# Side-chain swaps in a nanobody against a YgdI/YgdR-like lipoprotein

The target was the lipoprotein YgdI/YgdR-like SH3-like domain-containing protein.

Target sequence: MNKWAVVISAVGLAFAVSGCSSDYVMATKDGRMILTDGKPEVDDDTGLVSYRDPQGNEQQINRDQVSQIIER

Starting nanobody, numbered sequentially along the chain: QVQLQESGGGLVQAGGSLRLSCAAAGRTSSIYTMGWFRQAPGKEREFVGTMLWSLGETYYADSVKGRFIISRDNAKNTVYLQMNSLKPEDTAVYYCAAQLGDGESYSDEVYWGQGTQVTVSS

This is the structural model for those sequences.
């Protein structure tokens, strides 16, 4: 081994994990925009959507009331 | 305590464009979102798009994303829906909706306009 080689691989991964603040908007058929903390979970067996509100409380809404779920 | 008046609906050929307007009056300082819903014959009312009023962030249903653009004129308390590349399936009554907030959070209080018909012929 008779060579010099300067290999600079200083790739700092400076990404903070931001998955805990992923927010969604649920648009309901009666015109409300519901902001969520995290991804709403749709349960097809029960017909409910579970979500965390901005105050940190767990909530549920009938899937039939939801028109669209949109990642912010 | 908020009155909404839509305008701009009509008949347009597929591929065409149309701009809807919705003017708000009353307690407009309490508006949290303003946006658009639509209802086609025999279908349930569905979300089209909305603007979070304080920051101007917009959100769209997947079926209209890239074709419809929401904008506003703060001086007139008016939200617009620019509809481009219209398709026959966009035919519906379009309703303006305003959701109020109370400073701590959004509220369940929503006001609706009377609706304006958009018909897209093929």
């Amino acid at each position: 081994m008779n060579k010099w080689a300067v290999v600079i691989s200083a790739v700092g991964l400076a990404f903070a994990v931001s998955g805990c603040s992923s927010d969604y908007v649920m648009a309901t058929k009666d015109g409300r925009m519901i902001l969520t903390d995290g991804k709403p979970e749709v349960d097809d067996d029960t017909g409910l959507v579970s979500y965390r509100d901005p105050q940190g409380n767990e909530q549920q809404i009938n899937r039939d009331q939801v028109s669209q779920i949109i990642e912010r | 305590q908020v009155q909404l008046q839509e305008s701009g609906g009509g008949l347009v050929q597929a591929g065409g464009s149309l701009r809807l307007s919705c003017a708000a009056a009353g307690r407009t300082s309490s508006i949290y979102t303003m946006g658009w819903f639509r209802q086609a014959p025999g279908k349930e009312r569905e979300f089209v798009g909305t603007m979070l009023w304080s920051l101007g962030e917009t959100y769209y249903a997947d079926s209209v994303k890239g074709r419809f653009i929401i904008s506003r004129d703060n001086a007139k308390n008016t939200v617009y829906l620019q509809m481009n590349s219209l398709k026959p399936e966009d035919t519906a009554v379009y309703y303006c909706a305003a959701q109020l907030g109370d400073g701590e959070s959004y509220s369940d209080e929503v006001y609706w306009g009377q609706g304006t018909q958009v018909t897209v012929s093929s």

All structures and binding outcomes here were predicted by computation, and none was measured.

## Step 1: Y59E

Swapping Y59 in the binder's CDR2 for glutamate lowered predicted affinity. The tyrosine had rested against V25, I70 and R72 of the target and donated or accepted a hydrogen bond with R72. Glutamate formed a salt bridge with that arginine but no longer reached V25 or I70. Elsewhere, the binder's D108 lost both its packing and its salt bridge with target R32. The new charge pair apparently did not repay these losses, which included the cover over two nonpolar strand residues. The starting nanobody remained the best design so far.

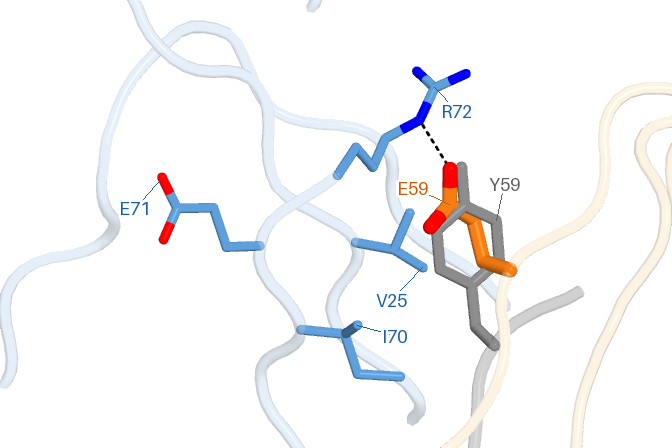
Y59E beside target V25, I70, E71 and R72, with the old side chain in gray, the new one in orange and target residues in blue. Each close-up shows one of several predicted models, with close polar atoms joined by dashes; some don't hold up in repeat predictions, and the text doesn't count them.

## Step 2: Y59L

With leucine at the same position, Y59L, computed binding went up. Leucine kept the tyrosine's contacts with target V25 and I70 while giving up those with R72. In CDR3, binder S105 gained a backbone hydrogen bond to target R32 and took over from binder Y106 against target I34. Binder F47 stopped packing against target Q68, and binder D108 against target R32.

Taken with the glutamate result, this suggested that nonpolar contact with V25 and I70 mattered more at position 59 than a polar bond to R72. The Y59L variant became the best design so far.

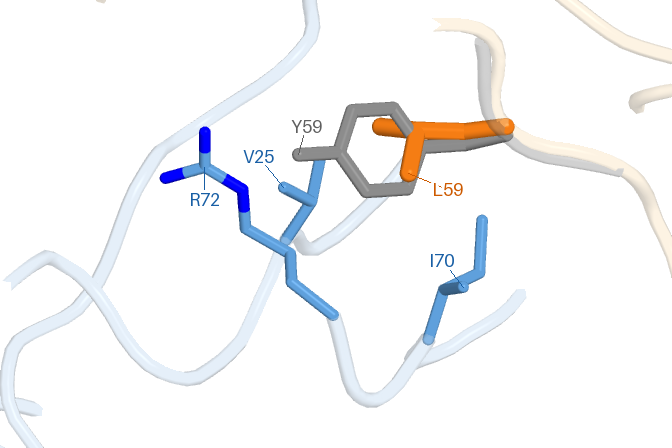
Y59L with target V25, I70 and R72, the old binder overlaid on the new pose.

## Step 3: T33V and Y106F

T33V in CDR1 and Y106F in CDR3 together made predicted affinity fall sharply. Each swap removed a hydroxyl group. Binder V33 lay against target M33 as the threonine had, and F106 reached target P54, whereas the tyrosine had held no stable contact in the preceding design. Binder E44 added packing with target K29, and binder L52 with target V25 and R72.

However, the hydrogen bond from binder D62 to target Q68 disappeared, as did the contacts of binder S105 with target R32 and I34. The added packing may have been a poor exchange for these bonds, but the effects of the two swaps could not be separated. Neither was kept.

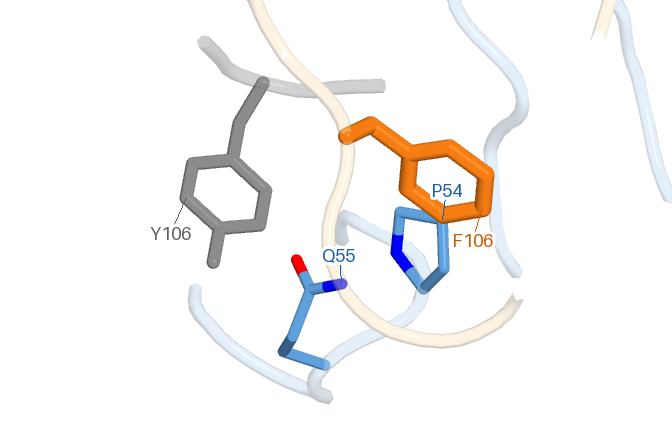
Y106F with target P54 and Q55, the old binder overlaid on the new pose.

## Step 4: E57L and S105E

The pairing of E57L in CDR2 with S105E in CDR3 was expected to hurt binding. Binder E57 had formed a salt bridge with target R72, and leucine could only lean against the arginine. Binder S105 had made a backbone hydrogen bond to target R32 and packed against I34, whereas glutamate merely grazed R32. Both positions thus lost a polar interaction, and either loss could have caused the decline. The Y59L variant stayed the best design so far.

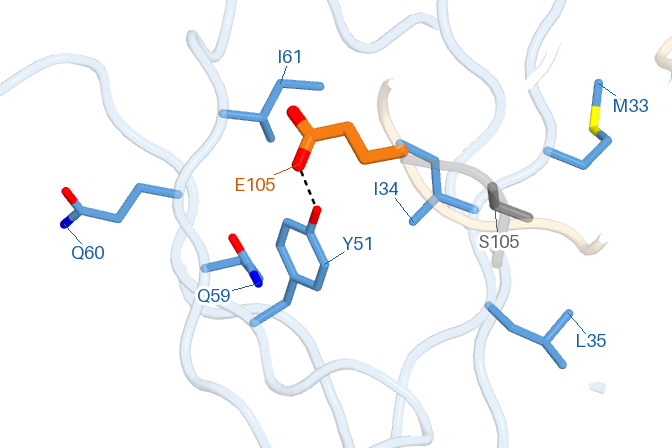
S105E among target M33, I34, L35, Y51, Q59, Q60 and I61.

## Step 5: T50E and L59V

Two CDR2 swaps, T50E and L59V, left the nanobody far less likely to bind, by the model. Binder T50 had contacted target M33, and binder L59 had covered target V25 and I70. The variant yielded no reliable pose, so its contacts could not be read. Glutamate may have placed a charge against the nonpolar methionine, and the shorter valine may have fallen short of the leucine's partners. Neither idea was tested alone, and both swaps were discarded.

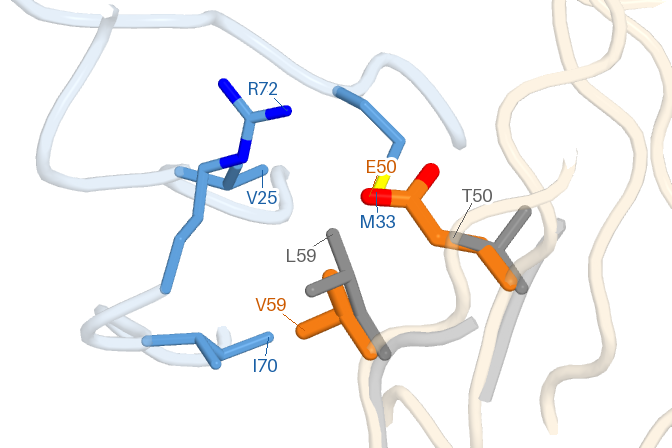
L59V and T50E near target V25, M33, I70 and R72, the variant overlaid on the earlier design's pose.

## Step 6: L52S

Computed binding dropped steeply when L52 in the binder's CDR2 became serine. The leucine had only brushed target R72, yet with serine the model could not place the nanobody with confidence. So faint a contact did not explain so large an effect. One possibility was that a bulky nonpolar side chain here supported the shape of CDR2, which a small polar one could not do. Leucine was retained.

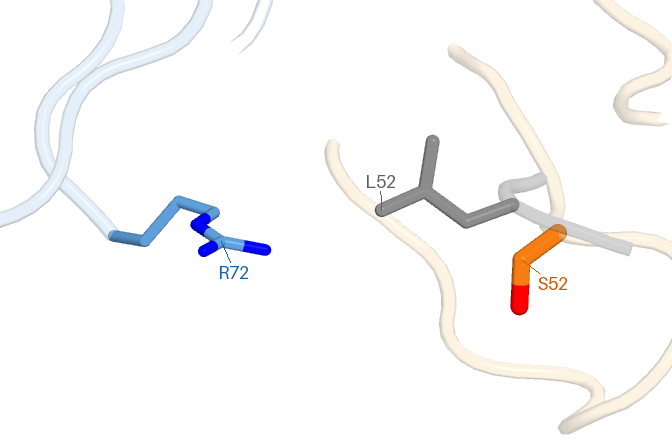
L52S near target R72.

## Step 7: E57R

Predicted affinity was lower after the charge reversal E57R in CDR2. The binder's salt bridge with target R72 was gone, and the new arginine made only marginal contact with that residue, as might be expected of two positive side chains. This single swap supported a preference for an acid at position 57. It also agreed with step 4, although the leucine there had been accompanied by another change. E57 stayed in place.

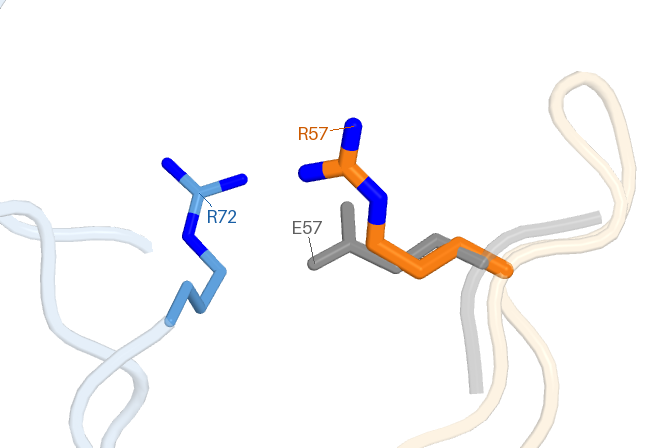
E57R near target R72.

## Step 8: V110W

Replacing V110 in the binder's CDR3 with tryptophan was expected to hurt binding badly. Valine had sat against target G31 and R32, and the tryptophan variant gave no dependable pose. Because glycine has no side chain, a residue packed against it lies close to the target's backbone. That space probably suited a compact valine and left too little room for an indole ring. The swap was dropped.

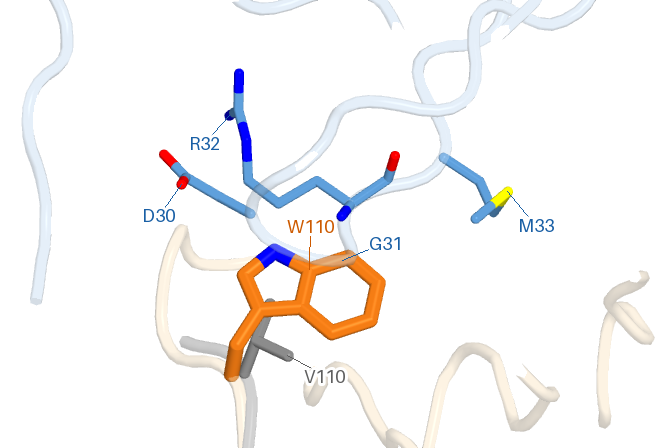
V110W near target D30, G31, R32 and M33, the variant overlaid on the earlier design's pose.

## Step 9: E104R and Y106H

With E104R and Y106H, both in CDR3, predicted affinity was essentially unchanged. Binder E104 had hydrogen-bonded to target Q55, and arginine packed against the same glutamine instead. Histidine at binder position 106 made glancing contact with target R32, where tyrosine had lacked a consistent partner. This part of the loop seemed tolerant, although opposing effects of the two swaps could have cancelled. The Y59L variant continued as the best design so far.

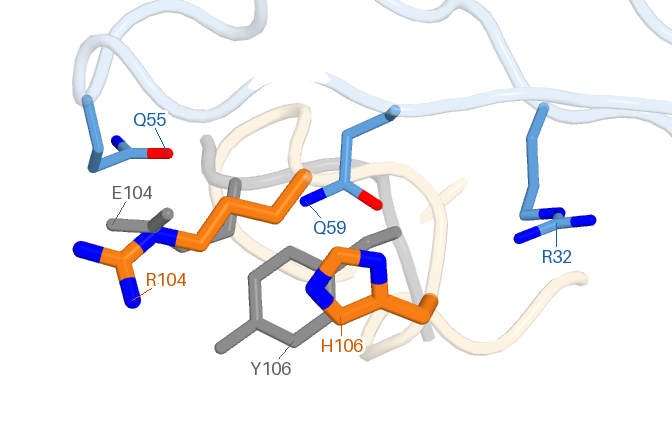
Y106H and E104R with target R32, Q55 and Q59.

## Step 10: L52V

The CDR2 swap L52V made computed binding go down. Valine lost the leucine's light touch on target R72 and found no lasting contact of its own. In CDR3, binder Y106 gained packing with target I34, while binder S105 lost its contacts with target R32 and I34. The decline was milder than with serine, which suggested that both nonpolar character and size counted at position 52. Valine was not carried forward.

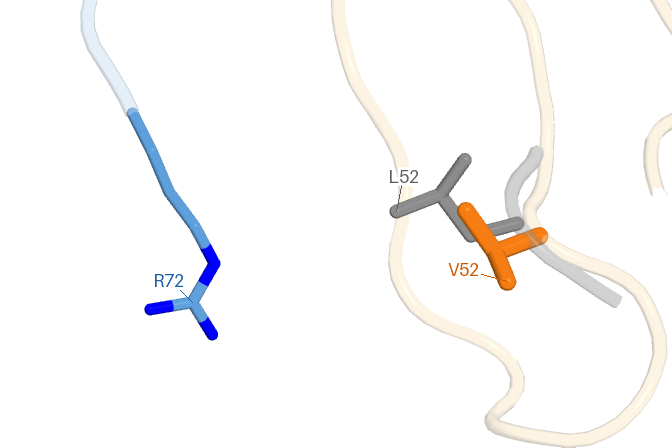
L52V near target R72.

## Step 11: Y32F

Predicted affinity rose with Y32F in the binder's CDR1. The ring packed against target L35 both before and after the swap, and removing the hydroxyl may have made it a better match for that nonpolar neighbour. The contacts alone did not account for the gain, particularly as binder S105 lost its backbone hydrogen bond to target R32 and its packing with I34. Those S105 contacts therefore appeared dispensable, which weakened them as an explanation for earlier declines. The design carrying Y32F and Y59L became the best design so far.

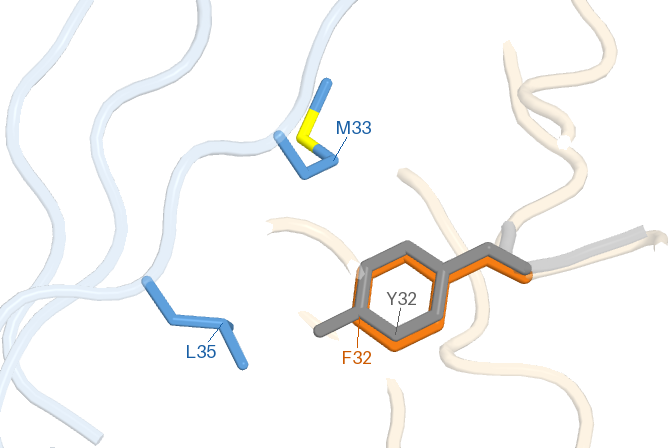
Y32F with target M33 and L35.

## Step 12: L52T and Y106R

Combining L52T in CDR2 with Y106R in CDR3 gave a much lower predicted affinity. In the Y32F design, binder Y106 had made a backbone hydrogen bond to target R32 and packed against I34 and I61. Arginine sustained none of these contacts, perhaps because its charge fitted poorly beside two isoleucines and another arginine. Threonine at binder position 52 lost the faint contact with target R72. Its small size and polarity resembled serine's, so either swap could have driven the fall. Both were set aside.

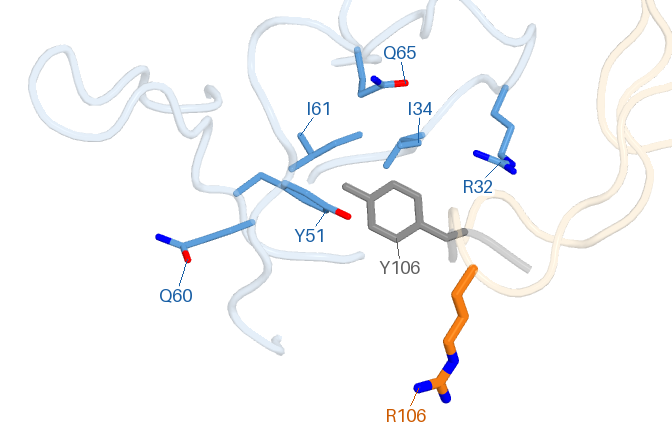
Y106R among target R32, I34, Y51, Q60, I61 and Q65.

## Step 13: L52E

By the model, L52E in CDR2 made the nanobody much less likely to bind. Although the leucine had lain at the edge of target R72, glutamate formed no salt bridge there. The pose shifted instead, and the new side chain ended up against target F15, outside the site used until then. As with serine, the result suggested that position 52 needed nonpolar bulk, even with a positive charge nearby. The best design so far kept its leucine.

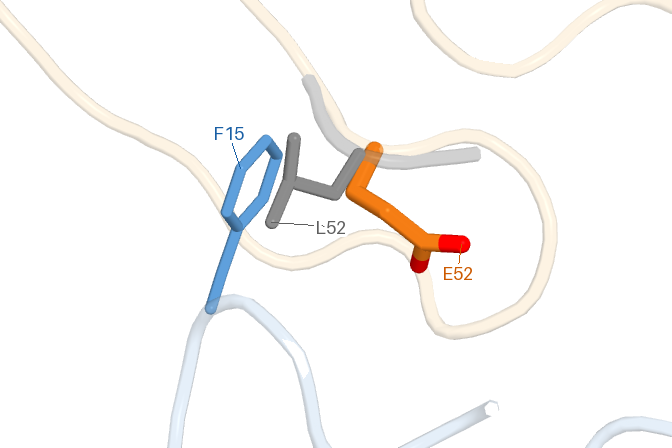
L52E with target F15, the old binder overlaid on the new pose.

## Step 14: L52F and L55D

Computed binding went up when L52F and L55D were made together in CDR2. Where leucine had scarcely reached target R72, binder F52 packed against both R72 and L35. An aromatic ring offers a broad surface to a leucine and can also lie along an arginine side chain. Binder position 55 had no persistent target contact as either leucine or aspartate.

The new packing made F52 the likelier source of the gain, in keeping with the other swaps at that position, but no variant isolated it. Both swaps joined Y32F and Y59L in the best design so far.

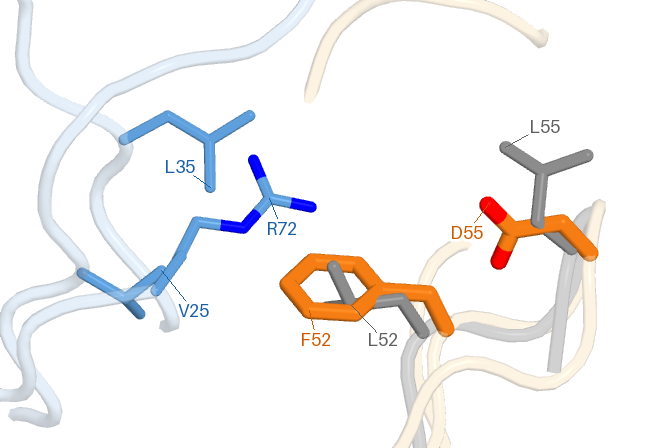
L52F and L55D with target V25, L35 and R72.

## Step 15: Y106E and V110D

Predicted affinity fell heavily with the CDR3 swaps Y106E and V110D. Binder Y106, which by now lay against target I34, L35 and P54, gave way to a glutamate that made only a backbone hydrogen bond to target R32. Aspartate at binder position 110 lost the valine's packing with target G31 and R32 and brought a negative charge close to target D30. Binder F52 also lost contact with target R72. Charge repulsion and lost nonpolar packing were both plausible causes, and neither swap was adopted.

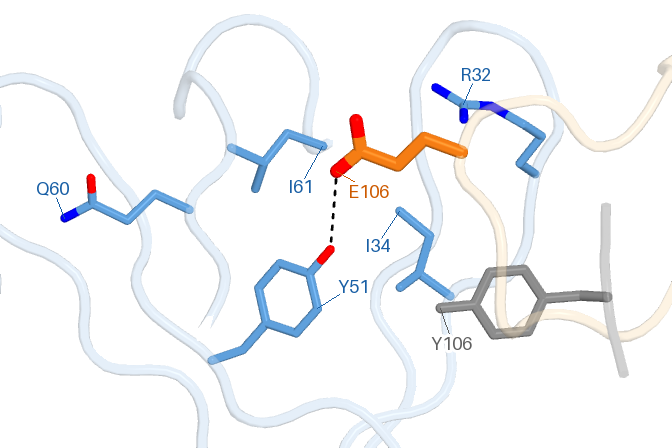
Y106E among target R32, I34, Y51, Q60 and I61, the old binder overlaid on the new pose.

## Step 16: Y106V

The single CDR3 swap Y106V left computed binding about level. Like the glutamate before it, valine gave up the tyrosine's packing with target I34, L35 and P54 and made a backbone hydrogen bond to target R32. The aromatic contacts therefore seemed replaceable. By inference, the fall in step 15 owed more to V110D, or to a charge at position 106, than to removal of the ring. Tyrosine was retained.

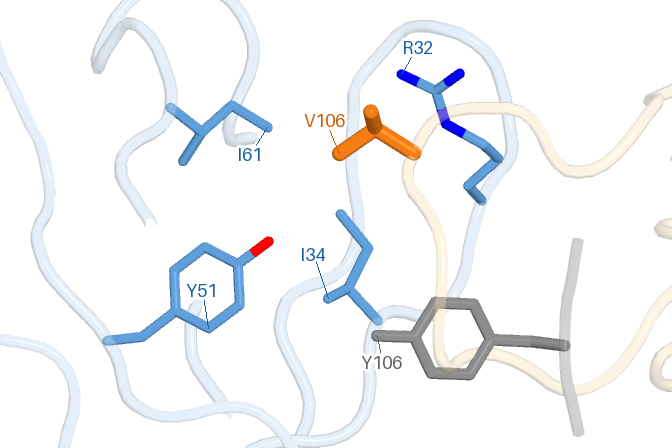
Y106V with target R32, I34, Y51 and I61, the old binder overlaid on the new pose.

## The resulting design

The best design overall came from step 14 and carried Y32F, L52F, L55D and Y59L. Its predicted affinity was far higher than that of the starting nanobody, and its interface was modelled with confidence.

Final sequence: QVQLQESGGGLVQAGGSLRLSCAAAGRTSSIFTMGWFRQAPGKEREFVGTMFWSDGETLYADSVKGRFIISRDNAKNTVYLQMNSLKPEDTAVYYCAAQLGDGESYSDEVYWGQGTQVTVSS

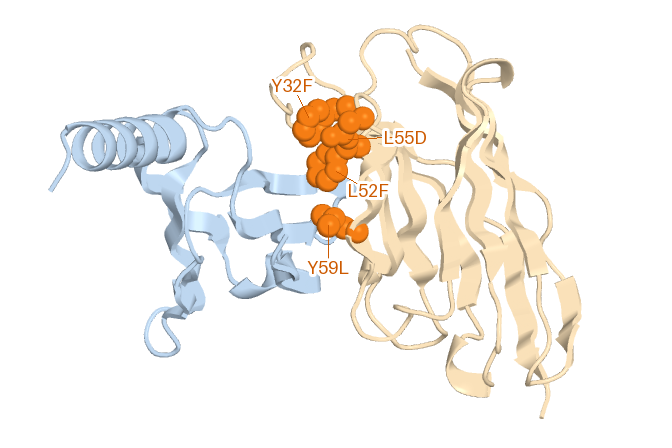
The whole final complex, with the target in pale blue, the binder in pale orange and the side chains that differ from the start as orange spheres.

## What the predictions favored for this target

The predictions favored nonpolar cover over the target's strands. Leucine at binder position 59 suited target V25 and I70, and phenylalanine at binder position 32 suited target L35. Binder position 52 appeared to need a large nonpolar side chain, with phenylalanine, introduced alongside L55D, reaching target L35 and R72. Binder T33, F37, F47, T50 and Q99 surrounded target M33, while binder V110 and W112 lay against target G31. Of these, only V110 was varied alone, and the result favored keeping it compact.

Among polar contacts, the best supported was an acid at binder position 57 facing target R72. The final model also linked binder E44 and R45 to target K29, binder D62 to target Q68 and binder Q99 to the backbone of target M33, though these binder residues were never swapped. Binder position 106 accepted valine as well as tyrosine.

The predictions argued against smaller or charged side chains at binder position 52, a positive charge at 57, an acid in place of nonpolar packing at 59 and a large ring at 110. On the weaker evidence of paired swaps, they also discouraged acids at 50 and 110, charged residues at 106, and T33V combined with Y106F.